Scientist: The target is the ElaA protein from Reichenbachiella: MEIQIKKFHQLSPDQLYQILKLRVDVFVVEQNCPYPELDNSDQSAEHFFVEKDGVPKAYLRLNVSNENKAKISRVVTASDFRGKSASRKLIEKALEISKNQEEIKSVVLQAQDYLTDFYASFGFEKTSDVYLEDGIPHVDMGKQMNRE

The starting minibinder is: SIEEANNIVLAVYFMLFNMALKKAKEVAAKYGPDSPEGKRHQKHADKNFANTLEFILKYGSGPLADYVLKKLKAAAEKDPSLKKAFEEVLAKQ

Computed backbone of the complex, before any changes:
């Protein structure tokens, strides 16, 4: 499974379209909830994805929100690509890349509450109480980047 | 190109705004605009609106940006919450 990592300006127009379509199809259409899915953070992000037949099928976005933290968001897998450990491999790659950047001391994310065990398997720990975001339980999670 | 990327992003912003506004009107009609559901979906519409306008002001140029801006202005004329969002975004410029 080959992972592509691209800055916004390195994405082809087709890749950008297909990534945004995947995110909208899952987060907005499947969930029947018109979130502000585009939040003006894509331009400064690194885009991690796996393709099948030239089409992105699994994706996440990594933003460095300040000099000490990186945030993983928009973790998504197409419905016809689930069960292949693609999101796991993407998260592992994002953590590897973050570990290689000395300025990044921790990686953070917002998880739906039912996914906390999944993220804990990578070493993320809860950093907040459960809260409702648009009526859905969420929790903040973080992982410290140890560099000995 | 950067122009192509920006037009793709703007088209997606505009689609999301239209979906959010449609959903907000449907929910308000069903449950009432002051219900928890009505307020939540209006908040989605307002935020999608603001994000789209902010994107246009920062990156927008050309016919698509002009068209979308015209549509946002028209929507704000009809929806007081969107009008407030419009004014708040402009105040930050």
């Amino acid at each position: 499974m080959e992972i592509q990592i691209k800055k916004f300006h390195q994405l082809s127009p087709d890749q950008l379209y297909q990534i945004l379509k995947l995110r909208v199809d899952v987060f907005v259409v499947e969930q029947n909830c018109p979130y502000p899915e585009l939040d003006n953070s894509d331009q400064s992000a690194e885009h991690f994805f796996v393709e099948k037949d030239g089409v992105p099928k699994a994706y996440l976005r990594l933003n460095v929100s300040n000099e000490n933290k990186a945030k993983i968001s928009r973790v998504v897998t197409a419905s016809d690509f689930r069960g292949k450990s693609a999101s796991r491999k993407l998260i592992e790659k994002a953590l590897e890349i973050s570990k290689n950047q000395e300025e990044i001391k921790s990686v953070v994310l917002q998880a739906q509450d039912y996914l906390t065990d999944f993220y804990a398997s990578f070493g993320f720990e809860k950093t907040s109480d459960v809260y409702l975001e648009d009526g859905i339980p969420h929790v903040d999670m973080g992982k410290q980047m140890n560099r000995e | 190109s950067i122009e192509e990327a920006n037009n793709i992003v703007l088209a997606v912003y505009f689609m999301l705004f239209n979906m959010a506004l449609k959903k907000a009107k449907e929910v308000a009609a069903k449950y009432g605009p002051d219900s928890p559901e009505g307020k939540r979906h209006q908040k989605h519409a307002d935020k999608n609106f603001a994000n789209t306008l902010e994107f246009i002001l920062k990156y927008g140029s050309g016919p698509l940006a002009d068209y979308v801006l015209k549509k946002l202005k028209a929507a704000a004329e009809k929806d007081p919450s969107l009008k407030k969002a419009f004014e708040e975004v402009l105040a930050k410029q």

Colleague: Every structure and every change in binding discussed here is a computational prediction, with no measurement to confirm it.

Scientist: What does Tyr59Leu do in the binder?

Colleague: It ranks about level with the starting design, which remains the current lead. Tyr59, in the binder's second helix, rests against the target's Gln43, while leucine finds no lasting contact. That suggests this contact contributes little.

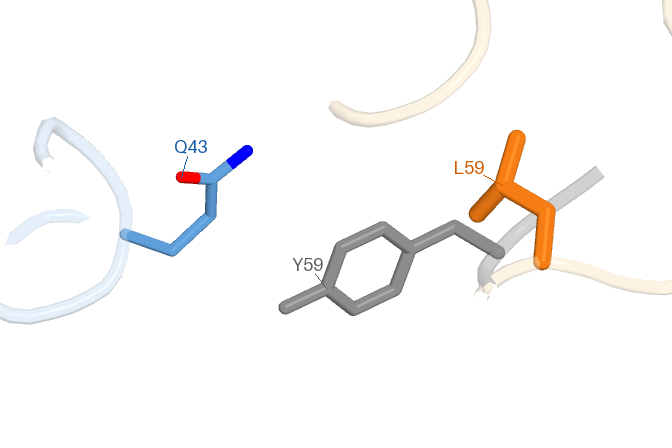
Tyr59Leu beside target Gln43, with the old side chain in gray, the new one in orange and target residues in blue. Each close-up shows one of several predicted models, with close polar atoms joined by dashes; only those that persist from model to model count as bonds in the text.

Scientist: How about Ala20Lys, in the first helix?

Colleague: It is predicted to weaken binding. Ala20 sits against Pro34 in a target loop, and with lysine the binder has no reliable placement. A long, charged side chain probably fits poorly where a methyl group meets the proline ring.

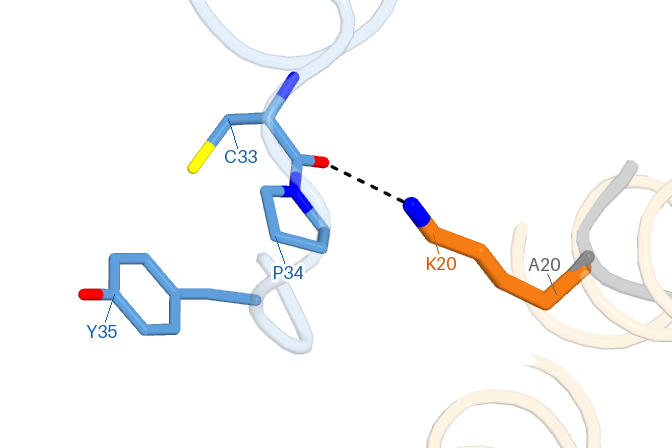
Ala20Lys with target Cys33, Pro34 and Tyr35.

Scientist: And Leu16Tyr, on that same helix?

Colleague: That design ranks far lower. The binder's Leu16 nestles among the target's Val24, Val28 and Leu38, a hydrophobic patch where a helix and a loop meet. The tyrosine complex is too uncertain to read, but a rigid ring with a polar hydroxyl may be hard to accommodate there.

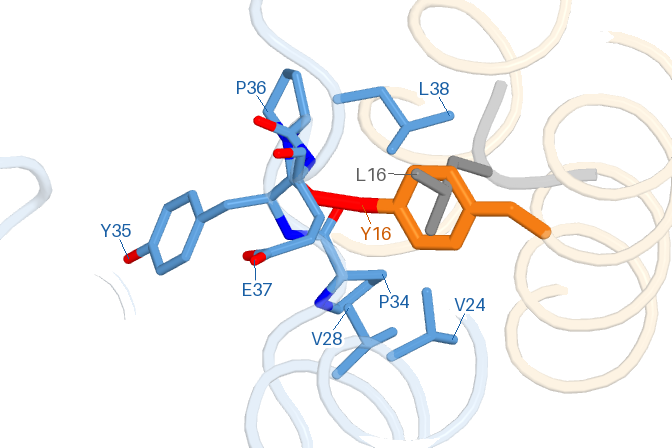
Leu16Tyr with target Val24, Val28, Leu38 and nearby loop residues.

Scientist: What happens with Leu16Lys+Asn51Gln?

Colleague: The modelled interaction gets much weaker, and no dependable bound arrangement emerges. Lysine would bring a charge into that hydrophobic patch. Glutamine lengthens the binder's Asn51, a second-helix residue that hydrogen-bonds to the backbone of target Leu38. Either could hurt, and this design cannot separate them.

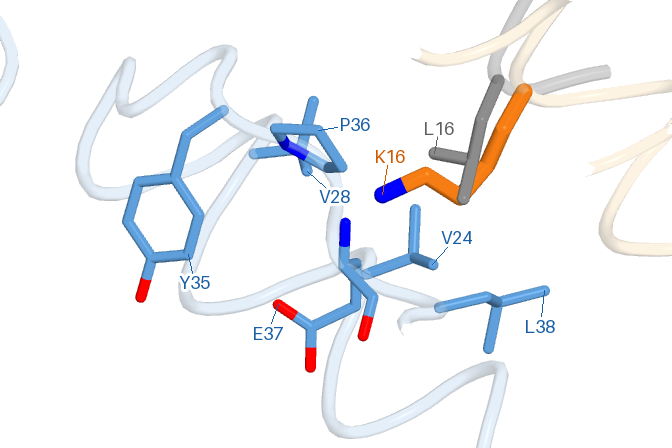
Leu16Lys with target Val24, Val28 and the loop from Tyr35 to Leu38.

Scientist: What about Leu16Ile+Tyr59Gln?

Colleague: Its rank is essentially unchanged, so the current lead stays. Isoleucine keeps the contact with target Val24 but loses those with Val28 and Leu38, and glutamine at binder position 59 lets go of target Gln43. I infer that an aliphatic side chain of leucine's size is acceptable at position 16, even with different packing.

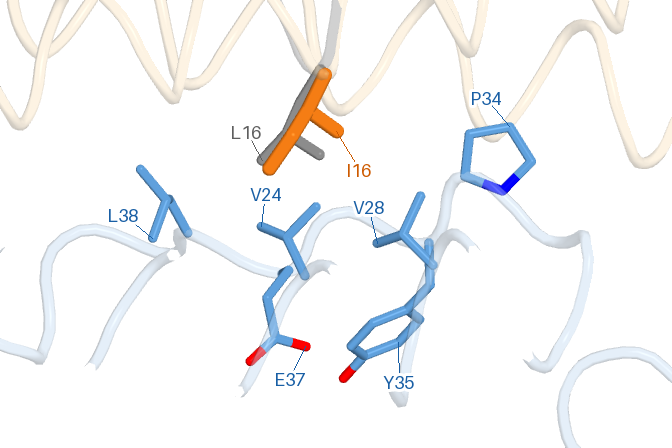
Leu16Ile with target Val24, Val28, Leu38 and neighbouring residues.

Scientist: How does Leu16Val+Phe55Leu fare?

Colleague: It ranks lower. The shorter valine reaches target Val24 and Leu38 but misses Val28. At position 55, in the binder's second helix, phenylalanine and leucine both only graze target Asn40 and Gln43, and the binder's Tyr13 now packs against that asparagine. Both substitutions remove hydrophobic bulk, so I cannot assign the loss to one.

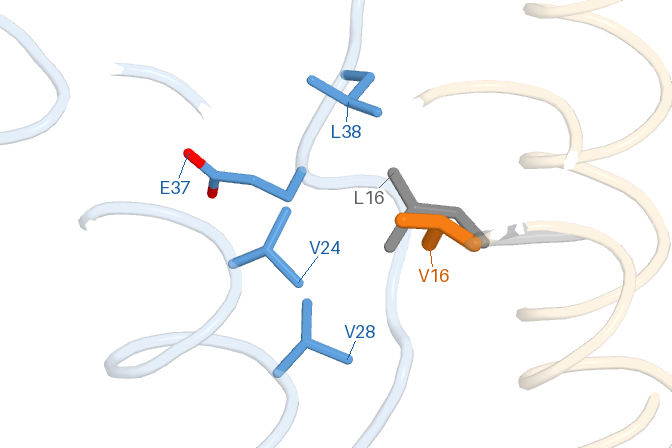
Leu16Val with target Val24, Val28, Glu37 and Leu38.

Scientist: What does Asn48Phe do in the second helix?

Colleague: It is predicted to weaken binding greatly. The binder's Asn48 hydrogen-bonds to the backbone of target Pro34 and leans on Pro36. With phenylalanine, the binder's position on the target becomes uncertain. The ring cannot replace that bond and may also crowd the loop.

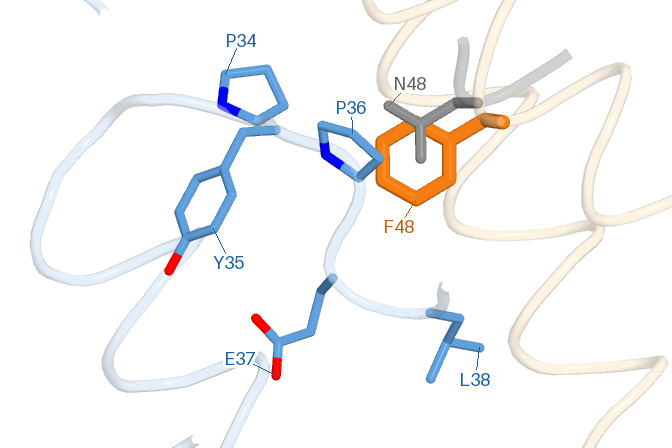
Asn48Phe with the target loop from Pro34 to Leu38.

Scientist: And Tyr59Trp?

Colleague: The modelled interaction stays about as strong, and the substitution is not kept. Tryptophan retains the contact with target Gln43 and extends to Asn40. Since neither losing nor enlarging the contact has moved the ranking, this position appears permissive, perhaps because these polar neighbours offer little hydrophobic surface.

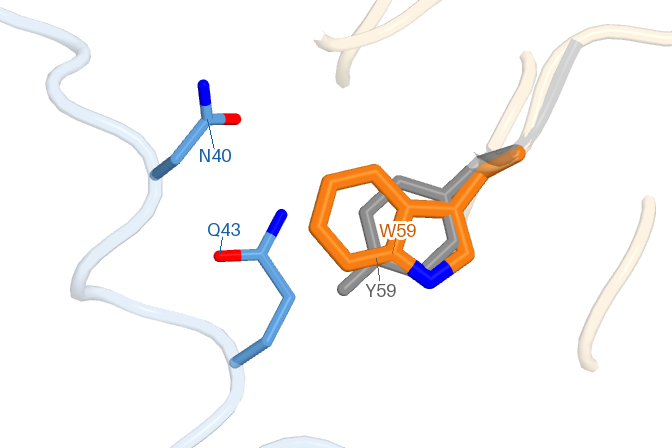
Tyr59Trp with target Asn40 and Gln43.

Scientist: What comes of Ala5Glu+Tyr13Pro, both in the first helix?

Colleague: The pair ranks lower, with no trustworthy picture of the complex. The binder's Ala5 touches target Phe8. Its Tyr13 lies against target Leu38 and hydrogen-bonds to both the side chain and backbone of Asn40. Proline cannot make those bonds and tends to disrupt helices, while glutamate puts a charge beside an aromatic ring. Either could be responsible.

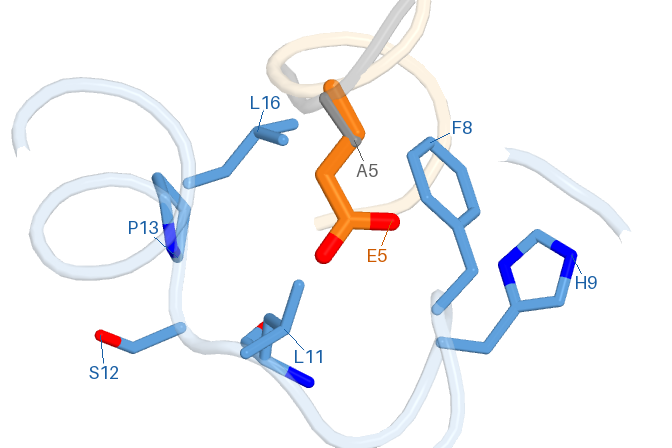
Ala5Glu with target Phe8, His9, Pro13, Leu16 and nearby residues.

Scientist: How about Met19Ser?

Colleague: The modelled interaction gets weaker. Met19 reaches from the binder's first helix to target Val28, and the serine design cannot be placed with confidence. Serine is short and polar, so lost hydrophobic packing is a plausible cause.

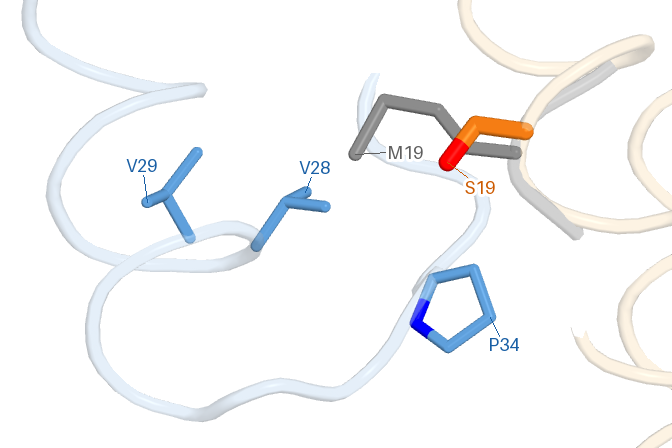
Met19Ser with target Val28, Val29 and Pro34.

Scientist: What is predicted for Ala5Arg+Asn51Tyr?

Colleague: It ranks alongside the current lead without replacing it. Arginine keeps the contact with target Phe8, adds His9 and Leu16, and hydrogen-bonds to the backbone of Leu11. Tyrosine gives up the bond to the backbone of target Leu38, but lies against Pro36 and Asp39, with a backbone hydrogen bond to Asn40. Both substitutions might be neutral, or a gain might cancel a loss.

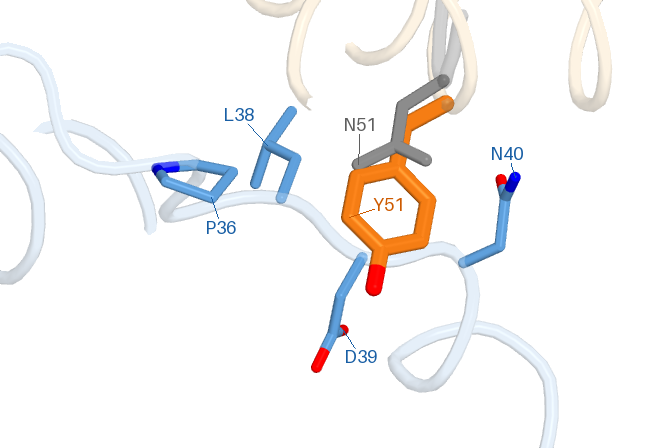
Asn51Tyr with target Pro36, Leu38, Asp39 and Asn40.

Scientist: And Ile8Glu?

Colleague: Binding is predicted to weaken sharply. Ile8, in the binder's first helix, fits against Pro13, Leu16 and Tyr17 of a target helix. The glutamate design has no well-defined bound position. Burying a carboxylate on that largely nonpolar surface would mean shedding water with little compensation, which probably explains the drop.

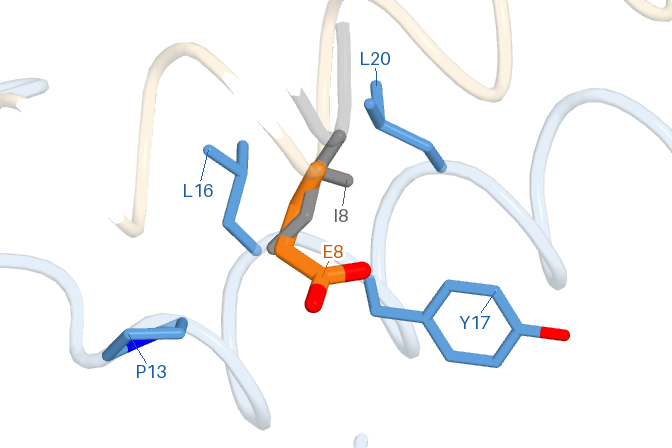
Ile8Glu with target Pro13, Leu16, Tyr17 and Leu20.

Scientist: What does Asn51Gln do alone?

Colleague: It ranks lower, and the geometry of the complex is unresolved. Glutamine carries the same amide one carbon farther out, which may misalign the hydrogen bond to the backbone of target Leu38. Size alone seems an unlikely cause, since tyrosine is accommodated alongside Ala5Arg. Leu16Lys+Asn51Gln falls further, suggesting that the lysine adds its own penalty.

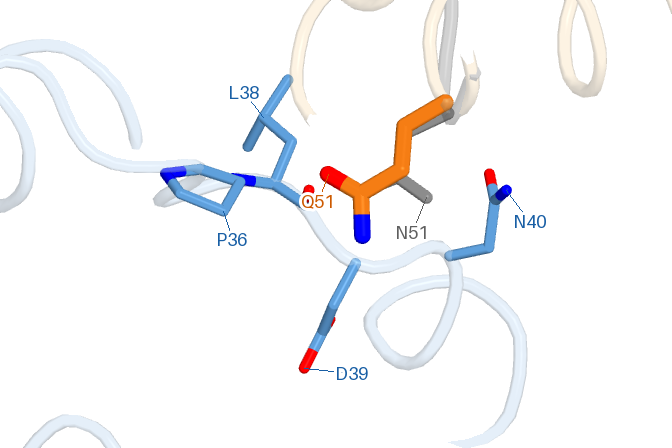
Asn51Gln with target Pro36, Leu38, Asp39 and Asn40.

Scientist: And Phe55Leu by itself?

Colleague: The modelled interaction weakens. Both side chains merely brush target Asn40 and Gln43, and the binder's Tyr13 again gains packing against Asn40, so the contacts do not explain the loss. This substitution could account for the decline of Leu16Val+Phe55Leu, leaving the effect of valine unsettled.

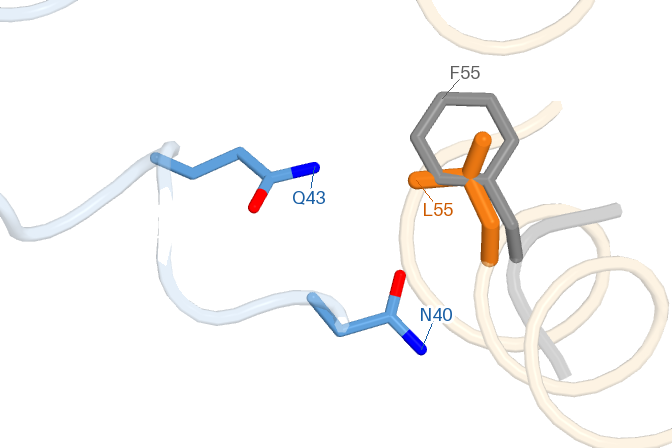
Phe55Leu with target Asn40 and Gln43.

Scientist: How does Met19Gln compare?

Colleague: It ranks below the current lead. Methionine's contact with target Val28 gives way to a complex that cannot be modelled reliably. Glutamine has nearly methionine's reach but ends in a polar amide. Taken with serine, this suggests the position needs hydrophobic character, and that length alone is insufficient.

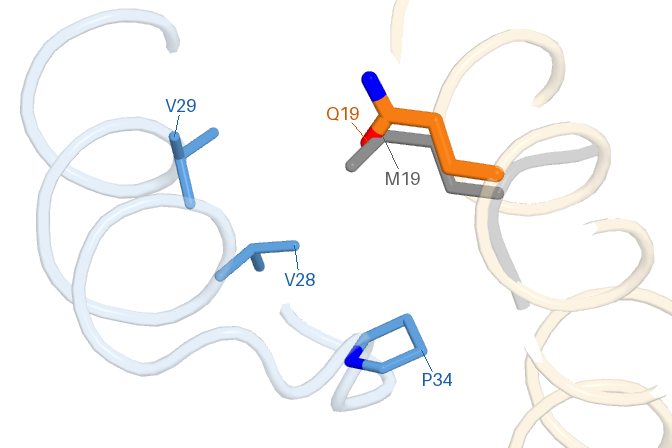
Met19Gln with target Val28, Val29 and Pro34.

Scientist: What about Arg40Phe, in the binder's second helix?

Colleague: That substitution is predicted to weaken binding. Arginine and phenylalanine both lie against target Asp134, so the contact itself survives. The positive charge probably suits an acidic neighbour better than a nonpolar ring does, although no salt bridge appears in the model.

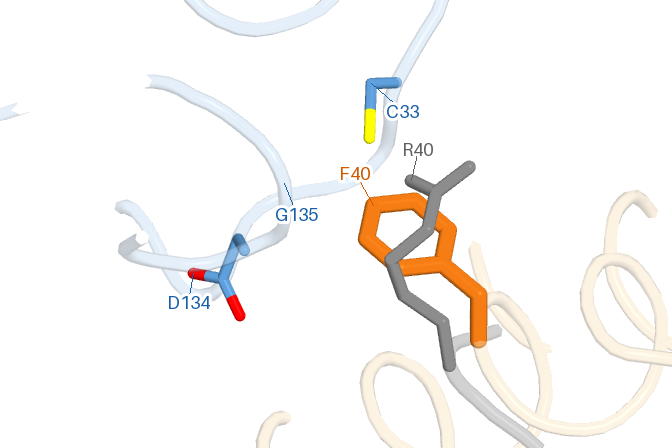
Arg40Phe with target Cys33, Asp134 and Gly135.

Scientist: What does Ala5Leu do?

Colleague: It ranks higher and becomes the current lead. Where alanine touches only target Phe8, leucine also reaches His9, Pro13 and Leu16, and the binder's Ile2 now meets Phe8. Leucine seems to fill a mostly nonpolar space that alanine leaves open. Arginine also reaches into it without a net gain, though its partner substitution clouds that comparison.

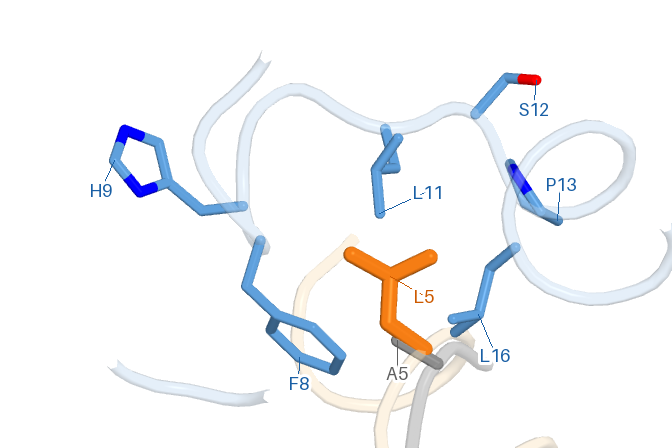
Ala5Leu with target Phe8, His9, Pro13, Leu16 and nearby residues.

Scientist: And Tyr13Gln+Glu54Gln, added to that design?

Colleague: The modelled interaction gets much stronger, making this the current lead. The binder's Gln13 still packs against target Leu38 and hydrogen-bonds to Asn40, but its backbone partner is now Leu38 instead of Asn40. Position 54, in the second helix, has only a glancing contact with target Asn40 before and after. A flexible amide at 13 may suit the loop better, and removing the charge at 54 may ease repulsion from the target's Glu37 and Asp39. Neither substitution is tested alone, so the credit belongs to the pair.

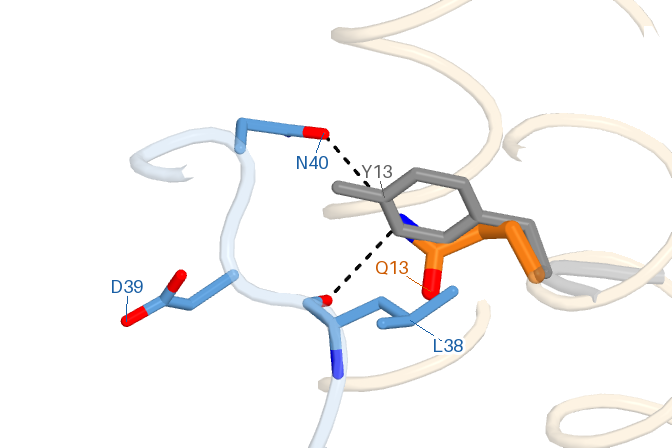
Tyr13Gln with target Leu38, Asp39 and Asn40.

Scientist: Which design is best overall?

Colleague: The one carrying Ala5Leu+Tyr13Gln+Glu54Gln, which ranks far higher than the start and has a confidently predicted interface. Its sequence is: SIEELNNIVLAVQFMLFNMALKKAKEVAAKYGPDSPEGKRHQKHADKNFANTLQFILKYGSGPLADYVLKKLKAAAEKDPSLKKAFEEVLAKQ

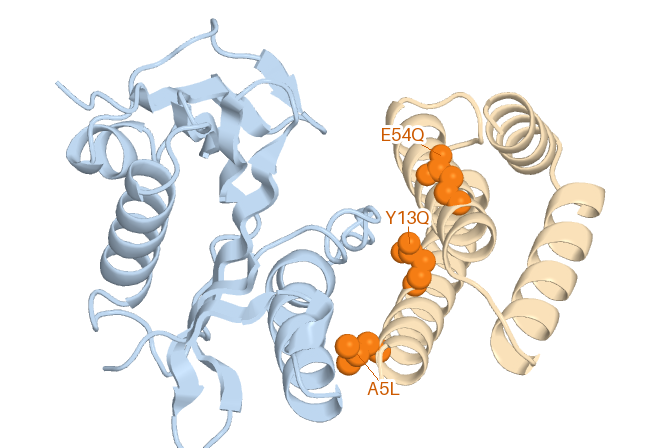
The final complex, with the target in pale blue, the binder in pale orange and the side chains that differ from the start as orange spheres.

Scientist: So what does this target want from a binder?

Colleague: The predictions favor a hydrophobic face along the binder's first helix. Leu5 and Ile8 cover the surface around target Phe8, Pro13, Leu16 and Tyr17, and Val12 meets target Leu20 and Leu38. Binder position 16 suits leucine, or apparently isoleucine, near target Val24, and a small Ala20 fits against target Pro34. Methionine at 19 is preferred to serine or glutamine, although its contact with target Val28 is not seen in the final model.

Along the target loop from Pro34 to Asn40, they favor well-placed amides that hydrogen-bond to the backbone: the binder's Asn48, Asn51 and Gln13, the last supported only together with Gln54. Phe55 and Arg40 of the binder are worth keeping, while position 59 accepts varied side chains.

The changes to avoid, by these predictions, are charge at binder positions 8, 16 or 20, aromatic rings at 16 or 48, polar replacements for Met19, and lengthening Asn51 to glutamine.